# A minibinder against a Mov34/MPN/PAD-1 family protein

Target, a Mov34/MPN/PAD-1 family protein from Magnetococcales: MWEIPRPIVNQILSHALRCHPQECVGILSGQGRLIRHCHPMTNALADTRRFLADPNEQIQLFKALRTQDEQVVALYHSHPTAPAEPSMLDLQQAHYPDALYLIVSLATDGRLDMHGYTIHEGQATLQELTIYD

Starting binder, 69 residues: GLTPEEIKHRRIAQLQVDAIRKFVKEEAEEGDAEDDDYLKRLKVLKFQLRMYLKYFKLEDNEEALEVLQ

Co-folded model of the target and the binder:
Amino acid sequence: MWEIPRPIVNQILSHALRCHPQECVGILSGQGRLIRHCHPMTNALADTRRFLADPNEQIQLFKALRTQDEQVVALYHSHPTAPAEPSMLDLQQAHYPDALYLIVSLATDGRLDMHGYTIHEGQATLQELTIYD
Amino acid sequence: GLTPEEIKHRRIAQLQVDAIRKFVKEEAEEGDAEDDDYLKRLKVLKFQLRMYLKYFKLEDNEEALEVLQ
Repeated sequence: MWEIPRPIVNQILSHALRCHPQECVGILSGQGRLIRHCHPMTNALADTRRFLADPNEQIQLFKALRTQDEQVVALYHSHPTAPAEPSMLDLQQAHYPDALYLIVSLATDGRLDMHGYTIHEGQATLQELTIYD
Repeated sequence: GLTPEEIKHRRIAQLQVDAIRKFVKEEAEEGDAEDDDYLKRLKVLKFQLRMYLKYFKLEDNEEALEVLQ
């Protein structure tokens, strides 16, 4: 079971909406499974179906996390037109074995459609998410 | 010549190469205390570059191959 603060869910959704119709991407940091901060990132591909977090932003984040004694806990991206399920490319690109992969679908009628997965060896396992205030 | 899409993908590959070079240089200047974290972060950046080169058919990029060694 994973717990996510509602303010961070709101930051993720806001980021996804600002980037629409492009995929957004970002990182959630903290310690263990404790999510403390949301780090929206620039999608270097600027694409509706693919993402690559800007490499320079990734490096700056790595330095900041080291200073703050935090680690990557989760990664998120949006699907402007697809369900909140990993695509084949999402499965192939996953390389944080302990992280939660959050996917927000904007292909809804205003409902929050966000699911989280762990991804191991190209296979996704749906995780239980609890949003807390 | 190259299409606008091919030019874009070559530039993004170079952005990744430059970022890896910068990361390696800066971490070498800071010493061994960050070896485990450094190796994990470097692995992430290299993996992203490898997948990018394969997906966009840029596997002949010599600078990228050099940083991936």

The target site includes a helix running from Pro55 through Ile59 and Phe62 to the basic Lys63 and Arg66. Target loops contribute Leu45, Arg50, Leu52, His95 and Tyr96. All structures and effects described here are model predictions, untested by experiment.

Each mutant is made from and compared with the parent, the best design so far, and only an improvement replaces it. Residues belong to the binder unless assigned to the target.

## The binder's helices and connecting loop

In the Gln16Phe/Glu27Asp/Leu45Gly mutant, predicted recognition of the target is poorer than in the parent. Positions 16 and 27 lie in helix 1, and 45 in helix 2. Glycine can destabilize a helix, but neither design can be placed reliably on the target, so contacts offer no explanation.

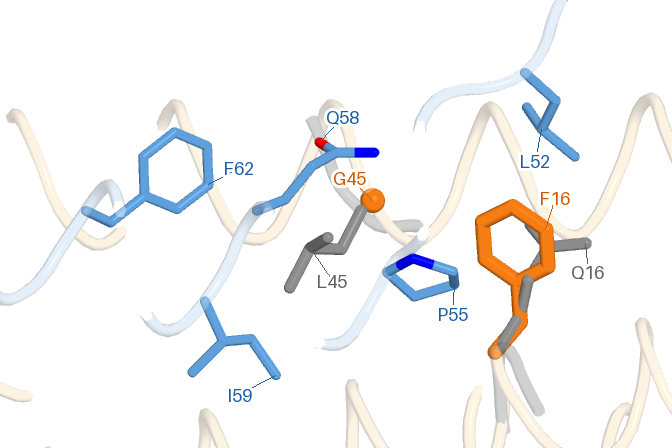
Gln16Phe and Leu45Gly are shown with old side chains gray, new ones orange, and target Leu52, Pro55, Gln58, Ile59 and Phe62 blue. Here and below, any dashes link polar atoms that lie close in one sampled model; the text follows the consensus of the predictions, so the two can differ.

The Phe23Leu mutant is predicted to bind about as well as the parent. This helix 1 position stays hydrophobic, and the binding mode remains uncertain.

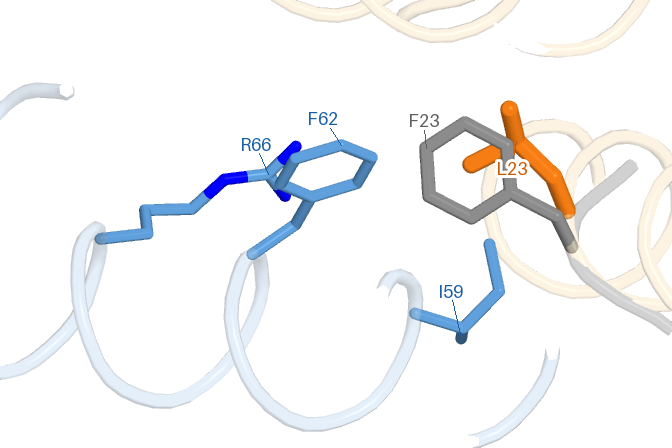
Phe23Leu is shown with target Ile59, Phe62 and Arg66.

If Asp32Tyr is made, binding is expected to be far better. The binder now has a well-defined placement, with Tyr32, in the loop, resting against target Arg66. An aromatic ring offers arginine a broad surface, which may matter more here than aspartate's opposite charge. This mutant becomes the parent.

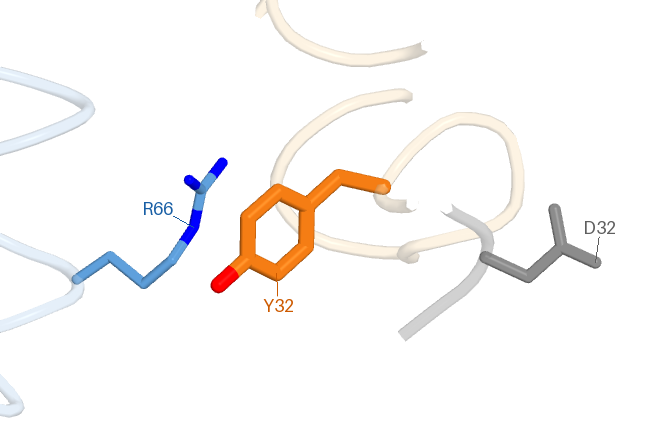
Asp32Tyr is shown with target Arg66, the old binder superimposed on the new pose.

## Along the two helical faces

One would expect the Phe47Thr mutant to bind about as tightly as the parent. In helix 2, Phe47 meets target Gln93 and His95, whereas threonine reaches only His95. Although neighbouring contacts also lapse, the ring appears dispensable.

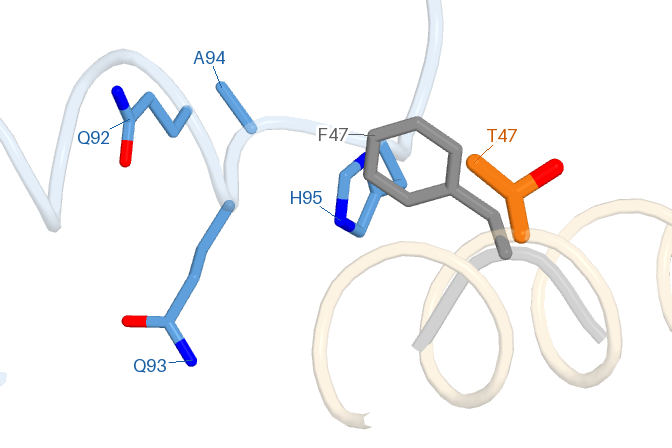
Phe47Thr is shown with target Gln92, Gln93, Ala94 and His95.

The predicted effect of Glu5Lys/Ile12Val/Ala19Leu is that binding gets much weaker. Lys5 gives up a salt bridge to target Arg50, Val12 no longer reaches target Leu45, and Lys8 loses its hydrogen bond to that leucine's backbone. Leu19 keeps target Pro55 and adds Asn56. The start of helix 1 may have lost its hold, though no single edit can be blamed.

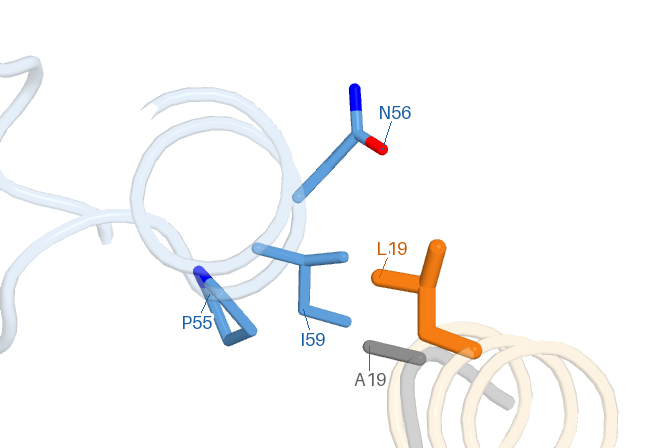
Ala19Leu is shown with target Pro55, Asn56 and Ile59.

In the Arg41Leu/Val44Ser mutant, modelled recognition roughly equals the parent's. Leu41 keeps arginine's contact with target Phe62 and adds Ile59, while Ser44 retains target His95 but loses Tyr96. These helix 2 changes may offset each other.

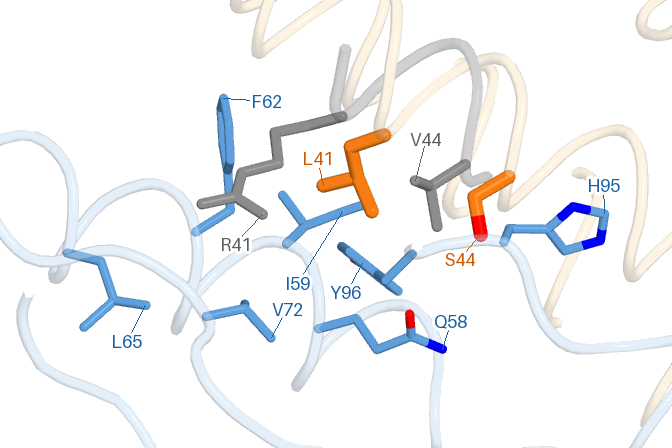
Arg41Leu and Val44Ser are shown with target Ile59, Phe62, His95 and Tyr96.

The Tyr32Gln/Val44Ile/Tyr52Ile mutant is predicted to bind far worse. Gln32 only grazes target Arg66. Ile44 preserves valine's contacts, while Ile52, in helix 2, keeps target Leu52 but loses target Leu45. Gln16 and Gln48 also leave target Leu52. Given the earlier effect of Tyr32, its removal is a plausible contributor.

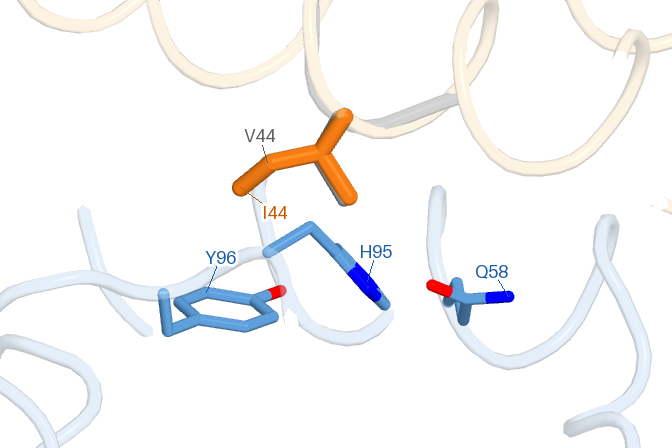
Val44Ile is shown with target Gln58, His95 and Tyr96.

If Leu15Phe and Leu45Ser are made, binding is expected to be much poorer. Leu15 lies against target Pro55, but phenylalanine finds no stable partner. Binder Leu45 nestles among target Gln58, Ile59 and Phe62, whereas the small, polar serine scarcely reaches Ile59. Lost hydrophobic packing on either helix could be responsible.

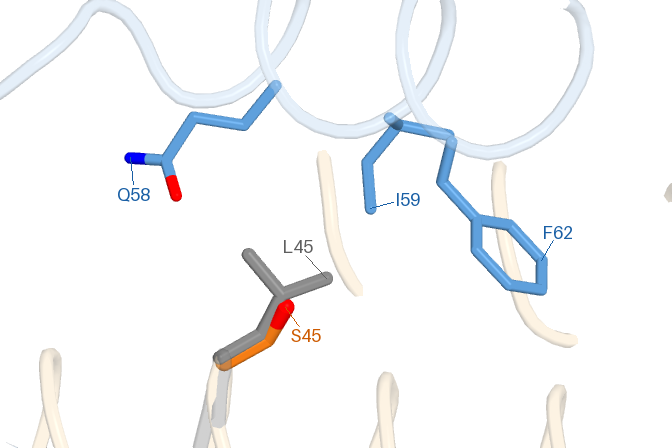
Binder Leu45Ser is shown with target Gln58, Ile59 and Phe62.

One would expect the Leu15Gln/Ala19Glu/Arg41Asp mutant to bind about as tightly as the parent. Gln15 and Glu19 stay against target Pro55 and add hydrogen bonds to target Asp54 and Asn56, respectively. Asp41 still meets target Phe62. Polar side chains seem acceptable around the proline when they find partners.

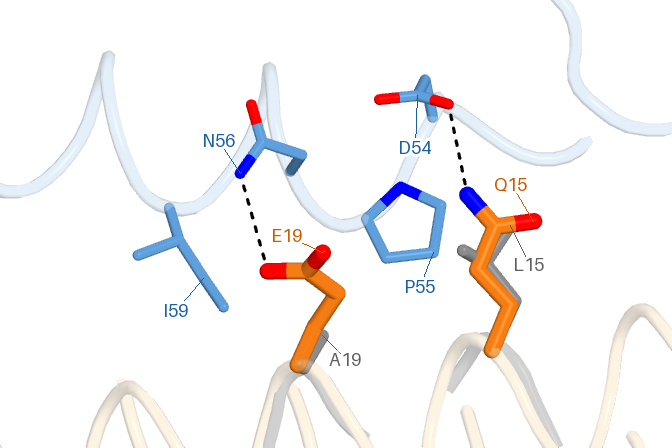
Ala19Glu and Leu15Gln are shown with target Asp54, Pro55, Asn56 and Ile59.

Tyr55Glu is predicted to make binding neither stronger nor weaker. Late in helix 2, tyrosine's packing against target Arg50 and Leu89 gives way to a salt bridge with that arginine, apparently an even trade.

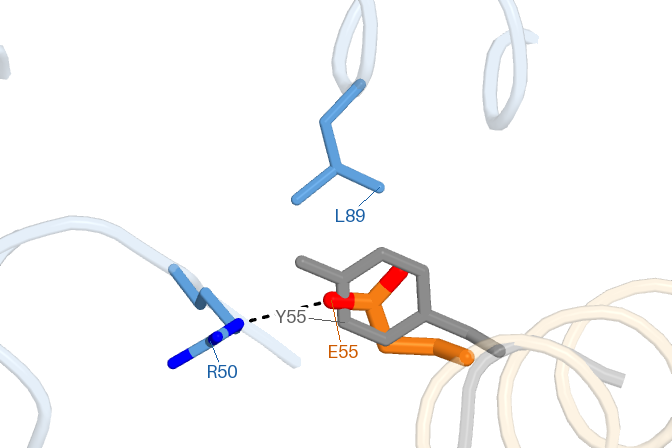
Tyr55Glu is shown with target Arg50 and Leu89.

In the Gln16Met mutant, computed recognition is on a par with the parent's. Methionine keeps the contact with target Leu52 and extends to Pro55, but Gln48 leaves target Leu52, perhaps cancelling any gain.

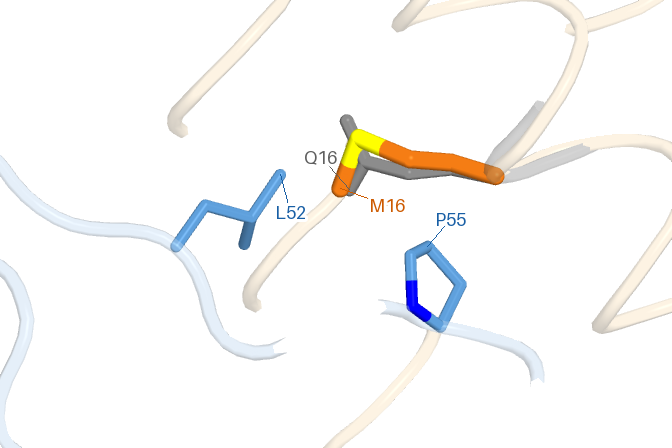
Gln16Met is shown with target Leu52 and Pro55.

## Around target Phe62 and Lys63

The Ile12Met/Phe23Trp/Glu27Asp mutant is predicted to bind about as well as the parent. Position 12 shifts from target Leu45 to Ala44, the larger ring at 23 covers target Phe62 as well as Ile59, and Asp27 preserves the salt bridge to target Arg66. Each edit conserves chemical character, which may explain the tolerance.

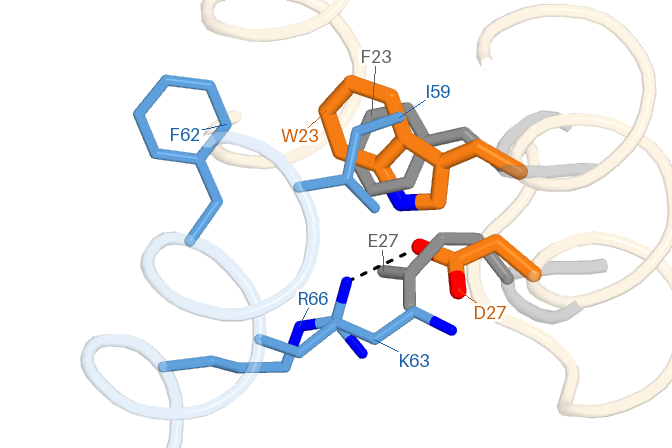
Phe23Trp and Glu27Asp are shown with target Ile59, Phe62, Lys63 and Arg66.

If Glu26Asp is made, binding is expected to be comparable. The shorter acid in helix 1 still pairs with target Lys63, although the like-charged Lys22 now lies close to that lysine. Either length of acid seems to serve.

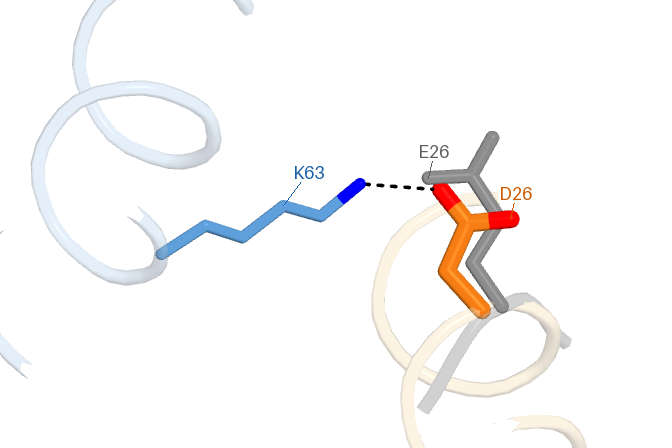
Glu26Asp is shown with target Lys63.

One would expect the Arg41Phe/Met51Gln mutant to bind more tightly. Where arginine meets only target Phe62, Phe41 spreads across Gln58, Ile59 and Phe62, and Phe23 gains target Phe62 and Lys63. Binder Leu45 cedes some packing, and Gln51, further along helix 2, largely loses methionine's contact with target Gln92. Aromatic cover of the hydrophobic patch may help, but neither edit is tested alone. Both pass into the new parent.

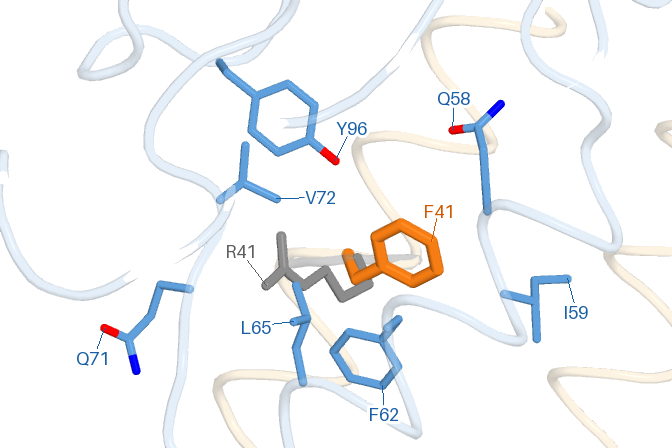
Arg41Phe is shown with target Gln58, Ile59, Phe62 and Tyr96.

## The binder's aromatic contacts

The predicted effect of Tyr52His/Tyr55Asn/Phe56His is little change in binding. The parent's rings at this end of helix 2 cover target Leu45, Arg50, Leu52 and Leu89, a surface their replacements merely brush. That packing appears to add little net benefit.

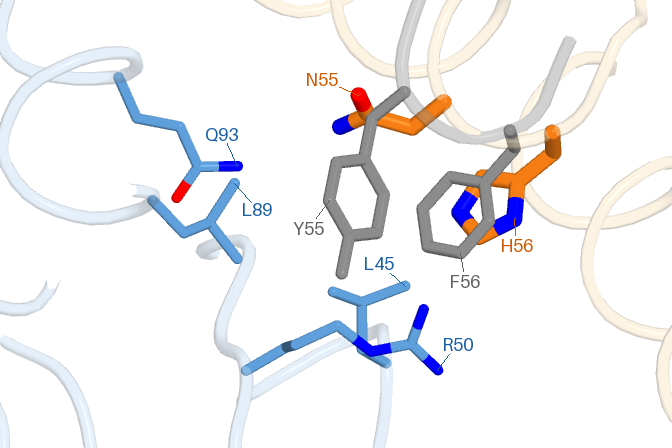
Tyr55Asn and Phe56His are shown with target Leu45, Arg50, Leu89 and Gln93.

In the Phe23Tyr/Tyr32Gln/Gln48Ser mutant, predicted recognition is poorer than in the parent. Tyr23 loses target Phe62, Gln32 again hardly reaches target Arg66, and Ser48, in helix 2, lacks glutamine's hydrogen bond to target Gln58. Phe41 also packs less widely. A new salt bridge from Asp35 to target Arg66 apparently cannot offset these combined losses.

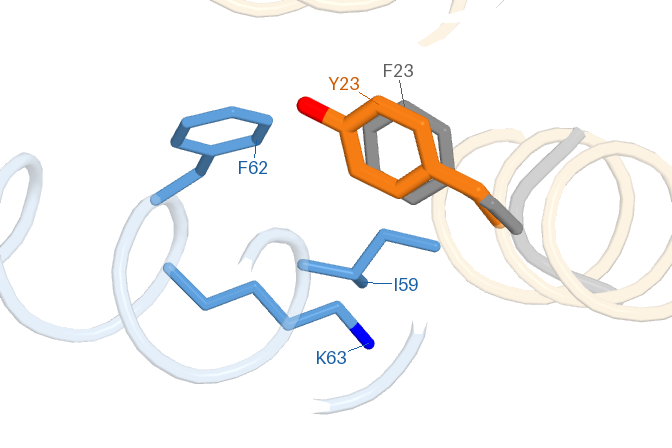
Phe23Tyr is shown with target Ile59, Phe62 and Lys63.

The Phe41Ser/Phe56Asp mutant is predicted to bind about as well as the parent. Ser41 keeps only target Phe62, but binder Leu45 regains target Gln58 and Phe62. Asp56 exchanges packing against target Leu45 and Arg50 for a salt bridge to the arginine. Such compensation may explain why a ring at 41 is not essential.

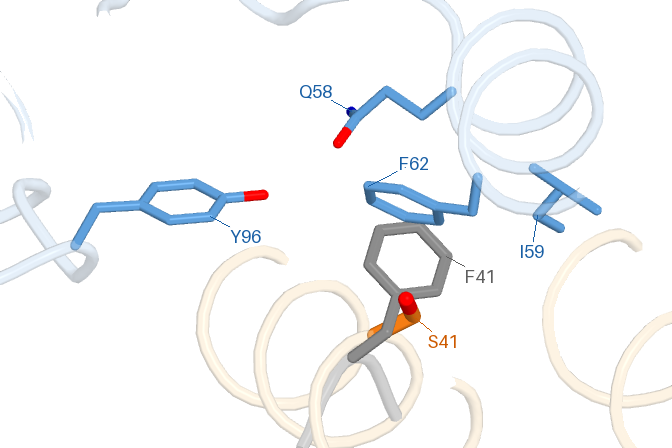
Phe41Ser is shown with target Gln58, Ile59, Phe62 and Tyr96.

If Phe47Asn, Tyr52His and Tyr55Asn are made, binding is expected to be better. Asn47 keeps target His95 but loses Gln93, while His52 and Asn55 only skim target Leu45 and Leu89. Meanwhile Phe41 gains target Tyr96, Gln48 target Leu52, and Gln51 target His95, suggesting that helix 2 settles differently. The same edits at 52 and 55 are neutral alongside Phe56His, so introducing Asn47, retaining Phe56, or both may matter. All three edits are kept.

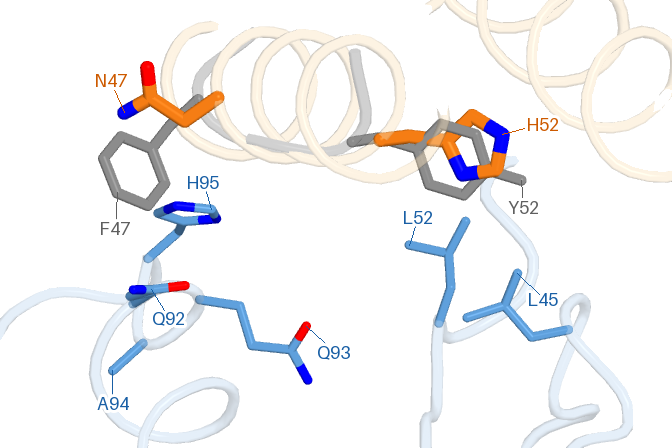
Phe47Asn and Tyr52His are shown with target Leu45, Leu52, Gln93 and His95.

## The interface as a whole

The best design overall carries Asp32Tyr, Arg41Phe, Phe47Asn, Met51Gln, Tyr52His and Tyr55Asn. Its interface is modelled with confidence, and it is predicted to bind far better than the starting binder.

Its sequence: GLTPEEIKHRRIAQLQVDAIRKFVKEEAEEGYAEDDDYLKFLKVLKNQLRQHLKNFKLEDNEEALEVLQ

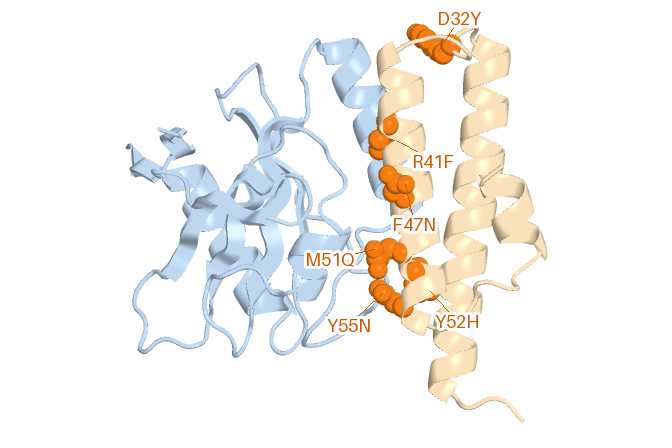
The whole complex is shown with the target pale blue, the binder pale orange, and side chains that differ from the start as orange spheres.

The predictions most clearly favor tyrosine at 32 against target Arg66, accompanied by acids at 26 and 27 that pair with target Lys63 and Arg66. They also favor hydrophobic cover of target Ile59 and Phe62 by binder Phe23, Leu45 and the more replaceable Phe41. Gln48 supplies a hydrogen bond to target Gln58, while helix 1 holds target Leu45 through Lys8 and Ile12, and target Pro55 through positions 15 and 19. Positions 47, 51, 52 and 55 can be polar.

The predictions argue against aspartate at 32. Less certainly, because these edits come only in combinations, they also disfavor glutamine at 32, glycine or serine at 45, phenylalanine at 15, and changes that detach the start of helix 1 from the target.